# Editing a nanobody against a Gallaecimonas DUF2383 protein

Target, a DUF2383 domain-containing protein from Gallaecimonas (possibly a single domain of it): MRFKTVRDLIDHLAEAHLALSKLYQRLANHIDAERTRMMLHYLVDHEKGLSGQYSDYLKAHHSALDAWFDKAQDSDFIKKLTYVDLPGGASQQDVLALALKLDNQLLEEIEALVPLCPGQESRQVLEGTLKLAREAQHQFVHQTMRMQDL

Starting nanobody, numbered sequentially along the chain: QVQLVESGGGLVQAGDSLRLSCAASGRTSGIGAMAWFRQAPGKEREFVAAIADIGSSTYYADSVRGRFTISKDNAKNTVNLRMNSLKSEDTAIYYCAADDFALIGGRDNPDLYDYWGQGTQVTVSS

The predicted pose of the binder on its target:
């Protein structure tokens, strides 16, 4: 996906997190251990909720969203998710490691665009986007670690 | 931004064993899988073995299953291929490959790997 504006990035994040929700459901369908499946089901709901939060963020910041980045960016993140899988015997730790690796790639996409913002208002929107993304990551890491203690 | 360097190739006799190593350097934290491919003269590059970062799952082509073992040393960012019971048909240039995503599926498809080494020659004489 190619994006040129802040709106394009946030639309991409909403789509990407919905695709992550679908990925985690697909993985859960062939995981052997119930506790590992439960962690994937939590991630399904987490990612679907986060996708909705990015959609809501679009509604709240409409004027800064049409700012153009200094150069267009490409992402094949969603396309590459079709090649992500886990073996049936995967552990809760394997699920957490996968979720972090995928989420960190989206964080890196946001971080790479902050210096390309043409002005302060668009930069503040991206910094808010990055804060939302980091807080969401902290939330799922904390919750999945609590699930491992059960 | 990842560099891959193979080592351990050479000339051996049929039935011998050989160990190949692939050292990764640069931005290695993003690597999802590492693999070995091989190419004999006049043939297309073929999959040999792969190891995924997450879950440490290993995968083998049918032609090498039971004879070859792939492993990784995370402390050294190194992937190894132990080749036992070598046959003349194992003669090829062996290439190390790595992806920069969380790829676990499609590991036998060379088009999904982002980084390639220069290769190391393995020659098995009868």
């Amino acid at each position: 996906m190619r994006f040129k504006t802040v709106r394009d990035l946030i639309d991409h994040l909403a789509e990407a997190h919905l695709a992550l929700s679908k990925l985690y459901q697909r993985l859960a369908n062939h995981i052997d251990a119930e506790r590992t499946r439960m962690m994937l089901h939590y991630l399904v709901d987490h990612e679907k909720g986060l996708s909705g939060q990015y959609s809501d963020y679009l509604k709240a910041h409409h004027s800064a969203l049409d700012a153009w980045f200094d150069k267009a960016q490409d992402s094949d993140f969603i396309k590459k998710l079709t090649y992500v899988d886990l073996p049936g015997g995967a552990s809760q730790q394997d699920v957490l490691a996968l979720a972090l690796k995928l989420d960190n790639q989206l964080l890196e996409e946001i971080e790479a665009l902050v210096p390309l913002c043409p002005g302060q208002e668009s930069r503040q929107v991206l910094e808010g986007t990055l804060k939302l993304a980091r807080e969401a990551q902290h939330q799922f890491v904390h919750q999945t670690m609590r699930m491992q203690d059960l | 931004q990842v560099q891959l360097v193979e080592s351990g190739g050479g000339l051996v006799q049929a039935g011998d064993s050989l160990r190949l190593s692939c050292a990764a350097s640069g931005r290695t934290s993003g690597i999802g899988a590492m693999a070995w491919f091989r190419q004999a003269p006049g043939k297309e590059r073929e999959f040999v073995a792969a190891i995924a970062d997450i879950g440490s799952s290993t995968y083998y082509a049918d032609s090498v299953r039971g004879r070859f073992t792939i492993s990784k040393d995370n402390a050294k960012n190194t992937v190894n291929l132990r080749m036992n019971s070598l046959k003349s048909e194992d003669t090829a240039i062996y290439y190390c490959a790595a992806d920069d995503f969380a790829l676990i599926g499609g590991r036998d498809n060379p088009d999904l790997y982002d980084y390639w080494g220069q290769g190391t020659q393995v020659t098995v004489s009868s």

All structures and binding changes here are computed predictions, not laboratory measurements.

## CDR3 against the target's helices and adjoining loop

Does D100->R in the binder's CDR3 weaken or strengthen predicted binding? Neither; it holds about steady, and the starting design remains the incumbent, or best so far. D100 forms a salt bridge with target K80. Arginine gives that up, bridges to target E108 and lies against target Q105, with a hydrogen bond involving the backbone. Binder D114 also ends up near the like-charged target D76. The gains and losses seem to cancel.

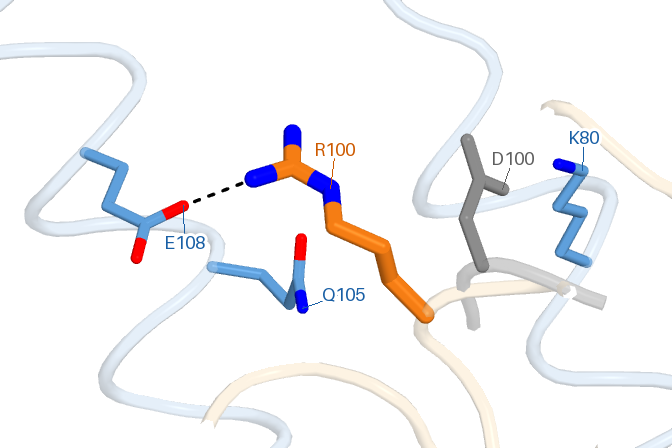
Binder D100->R with target K80, Q105 and E108, showing the old side chain in gray, the new one in orange and target residues in blue. Each close-up shows one of several predicted models, with close polar atoms joined by dashes; the discussion ignores those that don't recur across predictions.

If the F101->V variant were made, would it lose grip on the target? Yes, its grip is predicted to loosen, and the edit is dropped. This CDR3 phenylalanine nestles among target F77, K80, L81, V84, L102 and Q105, a largely hydrophobic pocket. The valine variant cannot be placed reliably on the target, probably because its short side chain cannot fill the space the ring occupies.

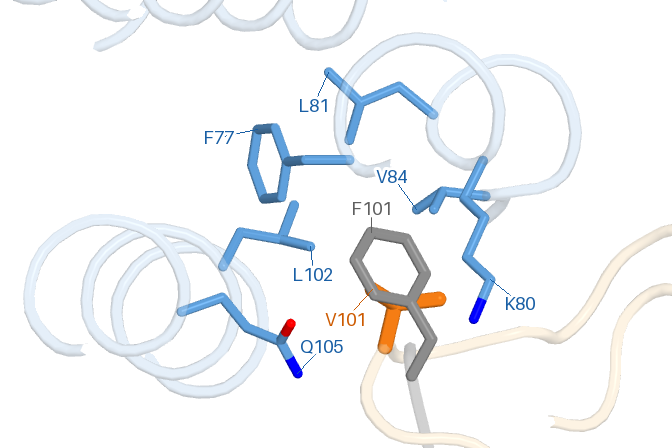
Binder F101->V with target F77, K80, L81, V84, L102 and Q105.

Is G105->R in CDR3 harmful or helpful? Helpful, by prediction, and the variant becomes the incumbent. Glycine offers only a backbone-to-backbone hydrogen bond with target Y83. Arginine keeps that bond, rests against target Y83 and D85, and forms a salt bridge with D85. These additions appear to outweigh the cost of approaching the positively charged target R26.

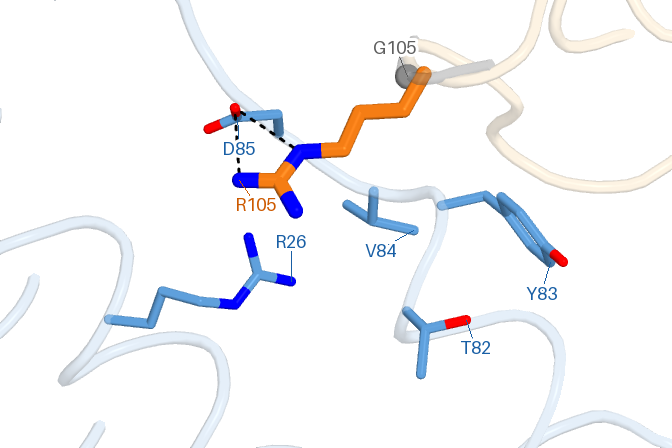
Binder G105->R with target R26, T82, Y83, V84 and D85.

Does A102->L, also in CDR3, weaken or strengthen binding? It strengthens predicted binding and joins R105 in the incumbent. Alanine only grazes target Y83, V84, L98, K101 and L102. Leucine's contacts are just as light, with target D85 and L86 replacing K101 and L102.

More changes elsewhere. Binder D99 takes over from D100 as the salt-bridge partner of target K80, binder L112 gains a backbone hydrogen bond to K80, and binder R105 bonds to the backbone of target T82. Binder I54 loses its packing with target K101, as does binder F101 with target L81. The benefit may therefore come from a resettling of the loop.

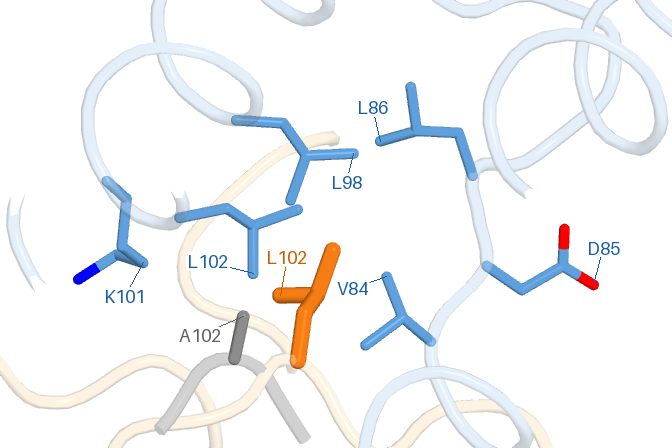
Binder A102->L with target V84, D85, L86, L98, K101 and L102.

Would an I104->L edit in CDR3 cost the binder its grip? Yes, the predicted grip loosens sharply, so isoleucine stays. Both residues pair their backbone with that of target Y83 and lean on target D85, so the contacts do not explain the loss. One possibility is that isoleucine, branched close to the backbone, better supports the extended shape such pairing usually needs.

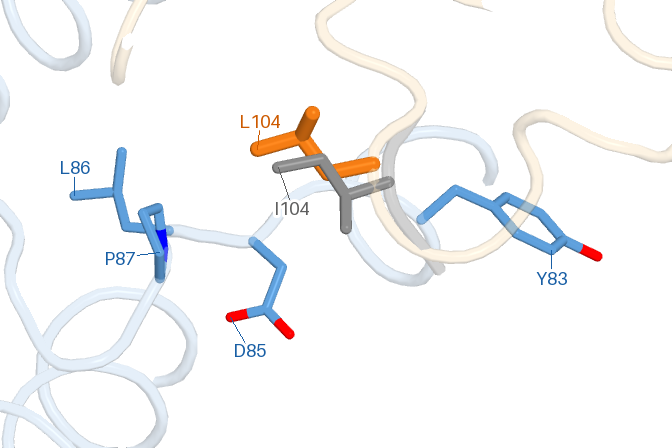
Binder I104->L with target Y83, D85, L86 and P87.

## Beside target E108 and Y83

Is R27->P in CDR1 harmful or helpful? Very harmful, the prediction suggests, and it is discarded. Binder R27 forms a salt bridge with target E108, while the proline variant has no dependable bound arrangement. Proline both removes the charge and constrains the backbone, and this trial cannot separate the two effects.

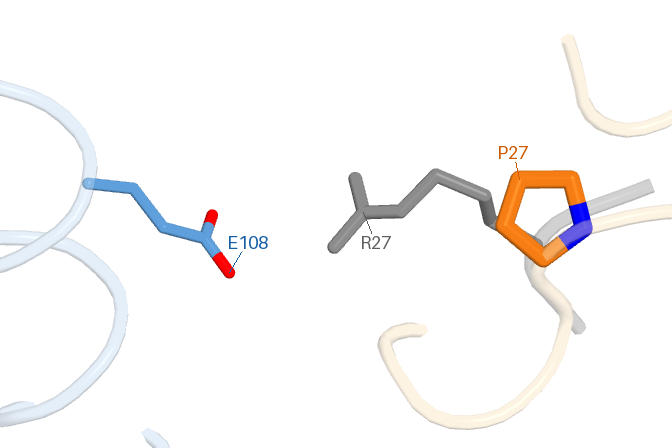
Binder R27->P with target E108.

Does G106->P in CDR3 weaken or strengthen binding? It greatly weakens predicted binding, leaving the incumbent unchanged. G106 merely brushes target Y83, yet with proline the model cannot settle on a binding position. Glycine can adopt backbone angles that other residues resist, and the loop may need one just after the stretch that pairs with Y83.

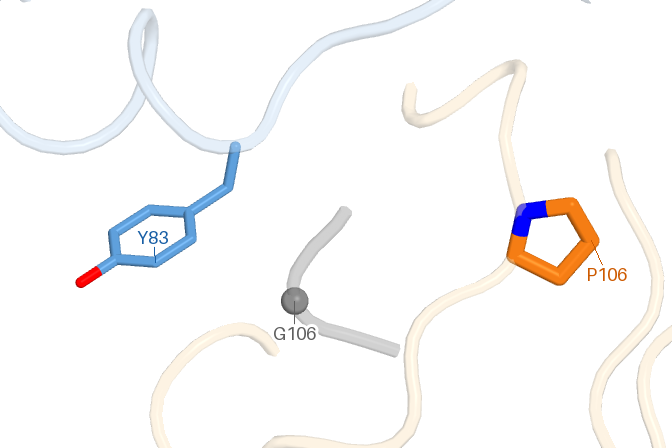
Binder G106->P, laid onto the earlier design's pose, with target Y83.

## CDR2 near target D94 and K101

If the G55->N variant were made, would its grip slip? Yes, it is expected to loosen, and glycine is retained. Binder G55 skims target D94, and asparagine adds only a faint contact with target P87. Meanwhile, target K101 loses its hydrogen bond to the backbone of binder G30 and gains a salt bridge with binder D53. That exchange may be unfavorable, or the loop may simply prefer glycine's flexibility.

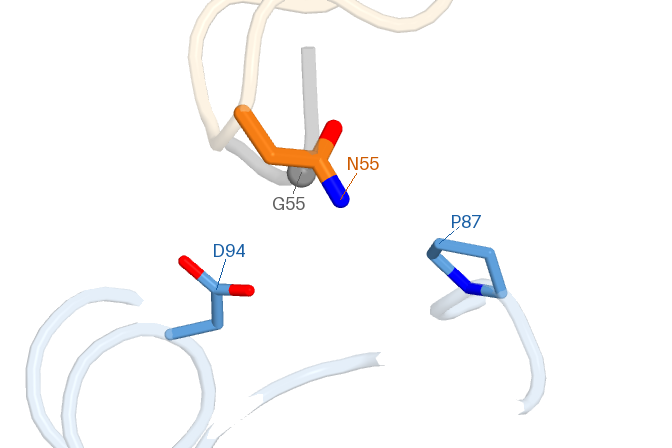
Binder G55->N with target P87 and D94.

Is D53->W harmful or helpful? Severely harmful in the model, so it is not carried forward. In the incumbent, binder D53 makes only marginal contact with target K101. With tryptophan, no trustworthy complex emerges. A bulky ring may crowd this spot, and it also removes a negative charge near the lysine.

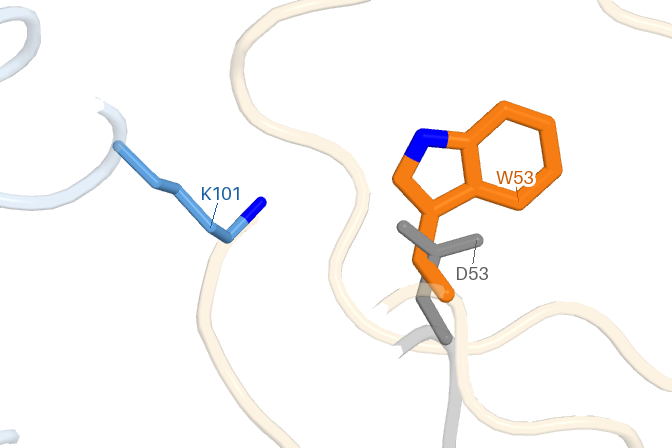
Binder D53->W with target K101.

## CDR3 along target K80 and Y83

Does D99->W weaken or strengthen binding? Predicted binding weakens greatly, and aspartate stays. Tryptophan lies against target K80 and Y83 but cannot reproduce the salt bridge from binder D99 to K80. Binder L112 also loses its backbone bond to K80, and binder R105 no longer rests on target R26. Target K101 trades the backbone of binder G30 for those of S29 and I31, plus a salt bridge with binder D53. The added surface contact apparently cannot repay the disrupted polar network.

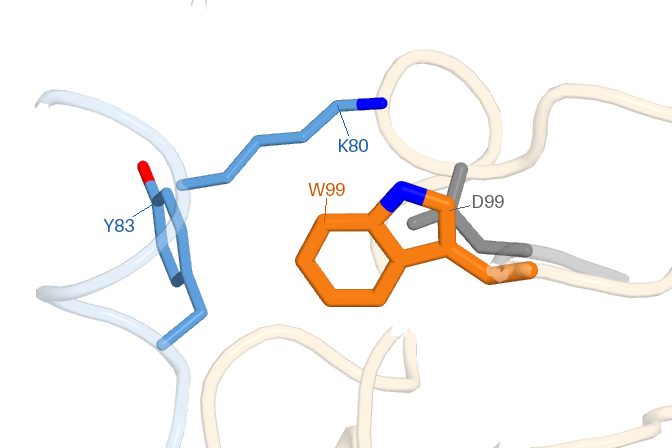
Binder D99->W with target K80 and Y83.

Would the G106->S variant lose grip on the target? Yes, its modelled grip loosens drastically, and the incumbent stands. Where glycine lightly meets target Y83, serine leaves the binder's placement uncertain. Serine is small and far less restrictive than proline, which suggests the position needs glycine itself.

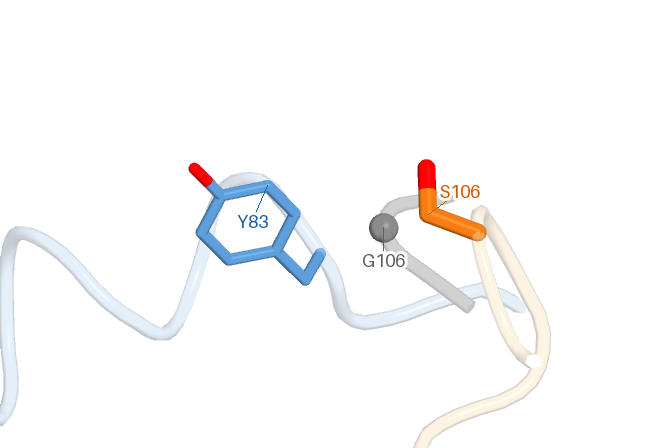
Binder G106->S with target Y83.

## Loop positions in and behind the interface

Is A33->T in CDR1 harmful or helpful? Helpful, according to the prediction, and it enters the incumbent alongside L102 and R105. Neither alanine nor threonine makes lasting contact with the target. The visible change is a new backbone hydrogen bond between binder D100 and target K101. Threonine may act indirectly, by supporting CDR3 in a suitable position.

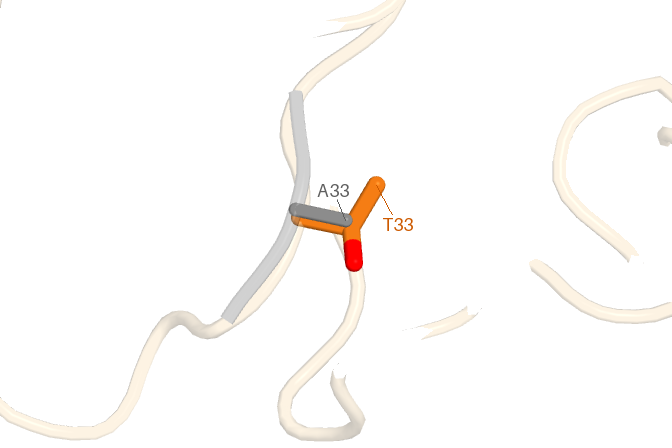
Binder A33->T, with no target residue close enough to be drawn.

With T33 in place, does I104->L weaken or strengthen binding? It weakens predicted binding, though less severely than before, and is again set aside. Leucine preserves the backbone pairing with target Y83 and the contact with target D85, but the bond between binder D100 and target K101 disappears. A loss in both backgrounds points to side-chain shape, since the two residues match in size.

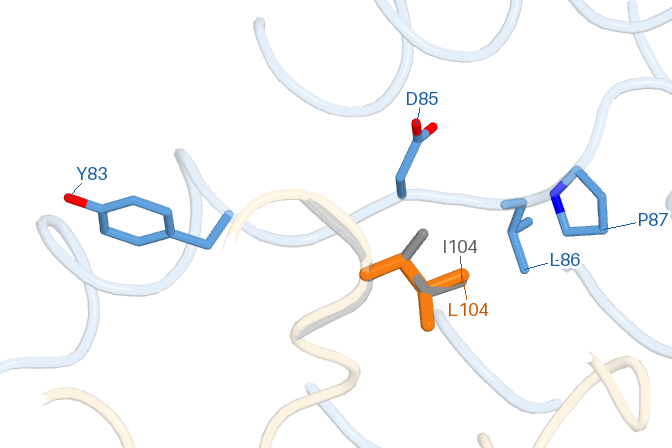
Binder I104->L in the T33 background, with target Y83, D85, L86 and P87.

If G106->A were made in CDR3, would the binder lose grip? Yes, a large loss is predicted, so glycine remains. Alanine sits more firmly against target Y83, but backbone hydrogen bonds are lost from binder G30 and D100 to target K101, and from binder L112 to target K80. K101 turns instead to binder S29, I31 and D53. Together with proline and serine, this suggests that even a methyl group disturbs the loop.

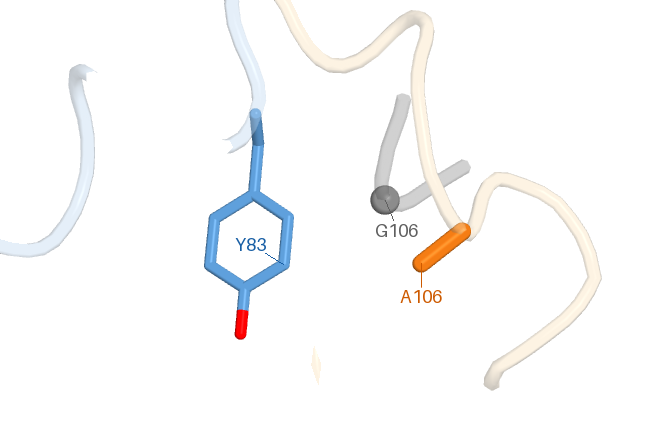
Binder G106->A with target Y83.

Is A52->G in CDR2 harmful or helpful? Very harmful, as computed, and the edit is not kept. Neither residue touches the target consistently. Binder F101 gains contact with target L81 and binder I104 with target L86, while target K101 swaps its bonds to binder G30 and D100 for a salt bridge with binder D53. Alanine's methyl group may help hold the loops in shape from behind.

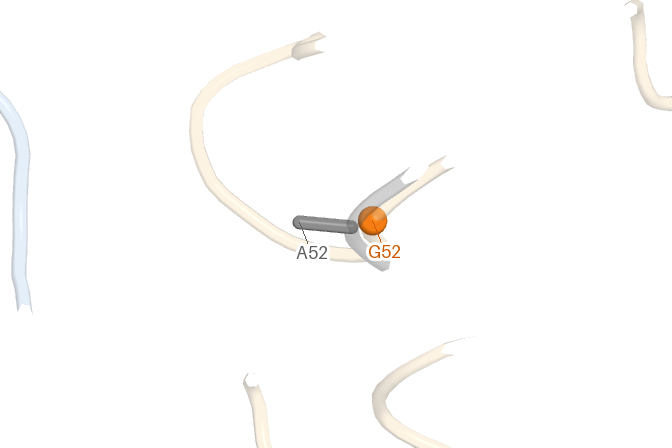
Binder A52->G, with no target residue close enough to be drawn.

## The complex as a whole

The best design overall carries A33->T, A102->L and G105->R. It is predicted to bind far better than the starting nanobody, with a confidently modelled interface.

Its sequence: QVQLVESGGGLVQAGDSLRLSCAASGRTSGIGTMAWFRQAPGKEREFVAAIADIGSSTYYADSVRGRFTISKDNAKNTVNLRMNSLKSEDTAIYYCAADDFLLIRGRDNPDLYDYWGQGTQVTVSS

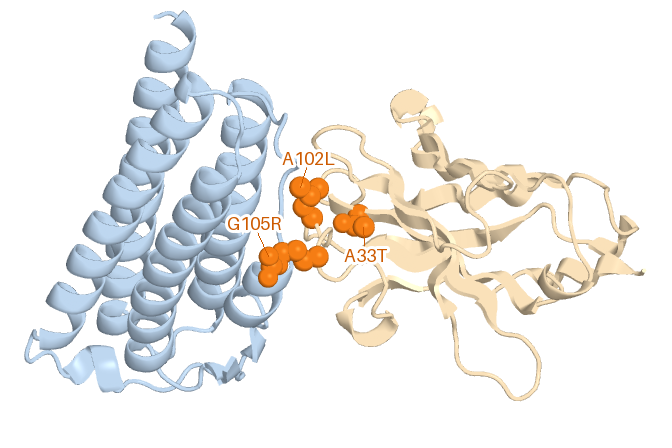
The whole final complex, with the target in pale blue, the binder in pale orange and the side chains that differ from the start as orange spheres.

The predictions favor a large hydrophobic side chain at binder position 101, where phenylalanine meets target F77, K80, V84, L102 and Q105. They also favor backbone pairing with target Y83, using isoleucine at binder 104, arginine at 105 and glycine at 106. That arginine's salt bridge with target D85 does not persist in the final model, but its packing and its bond to the backbone of target T82 do.

Around this core, the favored arrangement puts binder D99 opposite target K80 and binder R27 opposite target E108. Binder I54 covers target D94, A97 and L98, while L112 rests on target Y83. Leucine at binder 102, threonine at 33 and alanine at 52 seem to help indirectly, and position 100 tolerated a charge reversal in the starting design.

The predictions disfavor shrinking binder F101, swapping I104 for leucine, or placing proline at 27, asparagine at 55, glycine at 52 or tryptophan at 53 or 99. Every replacement tried for G106 fares much worse. New contacts alone are a poor guide: several variants predicted to bind less well gain a salt bridge from binder D53 to target K101 while losing that lysine's bond to the backbone of binder G30.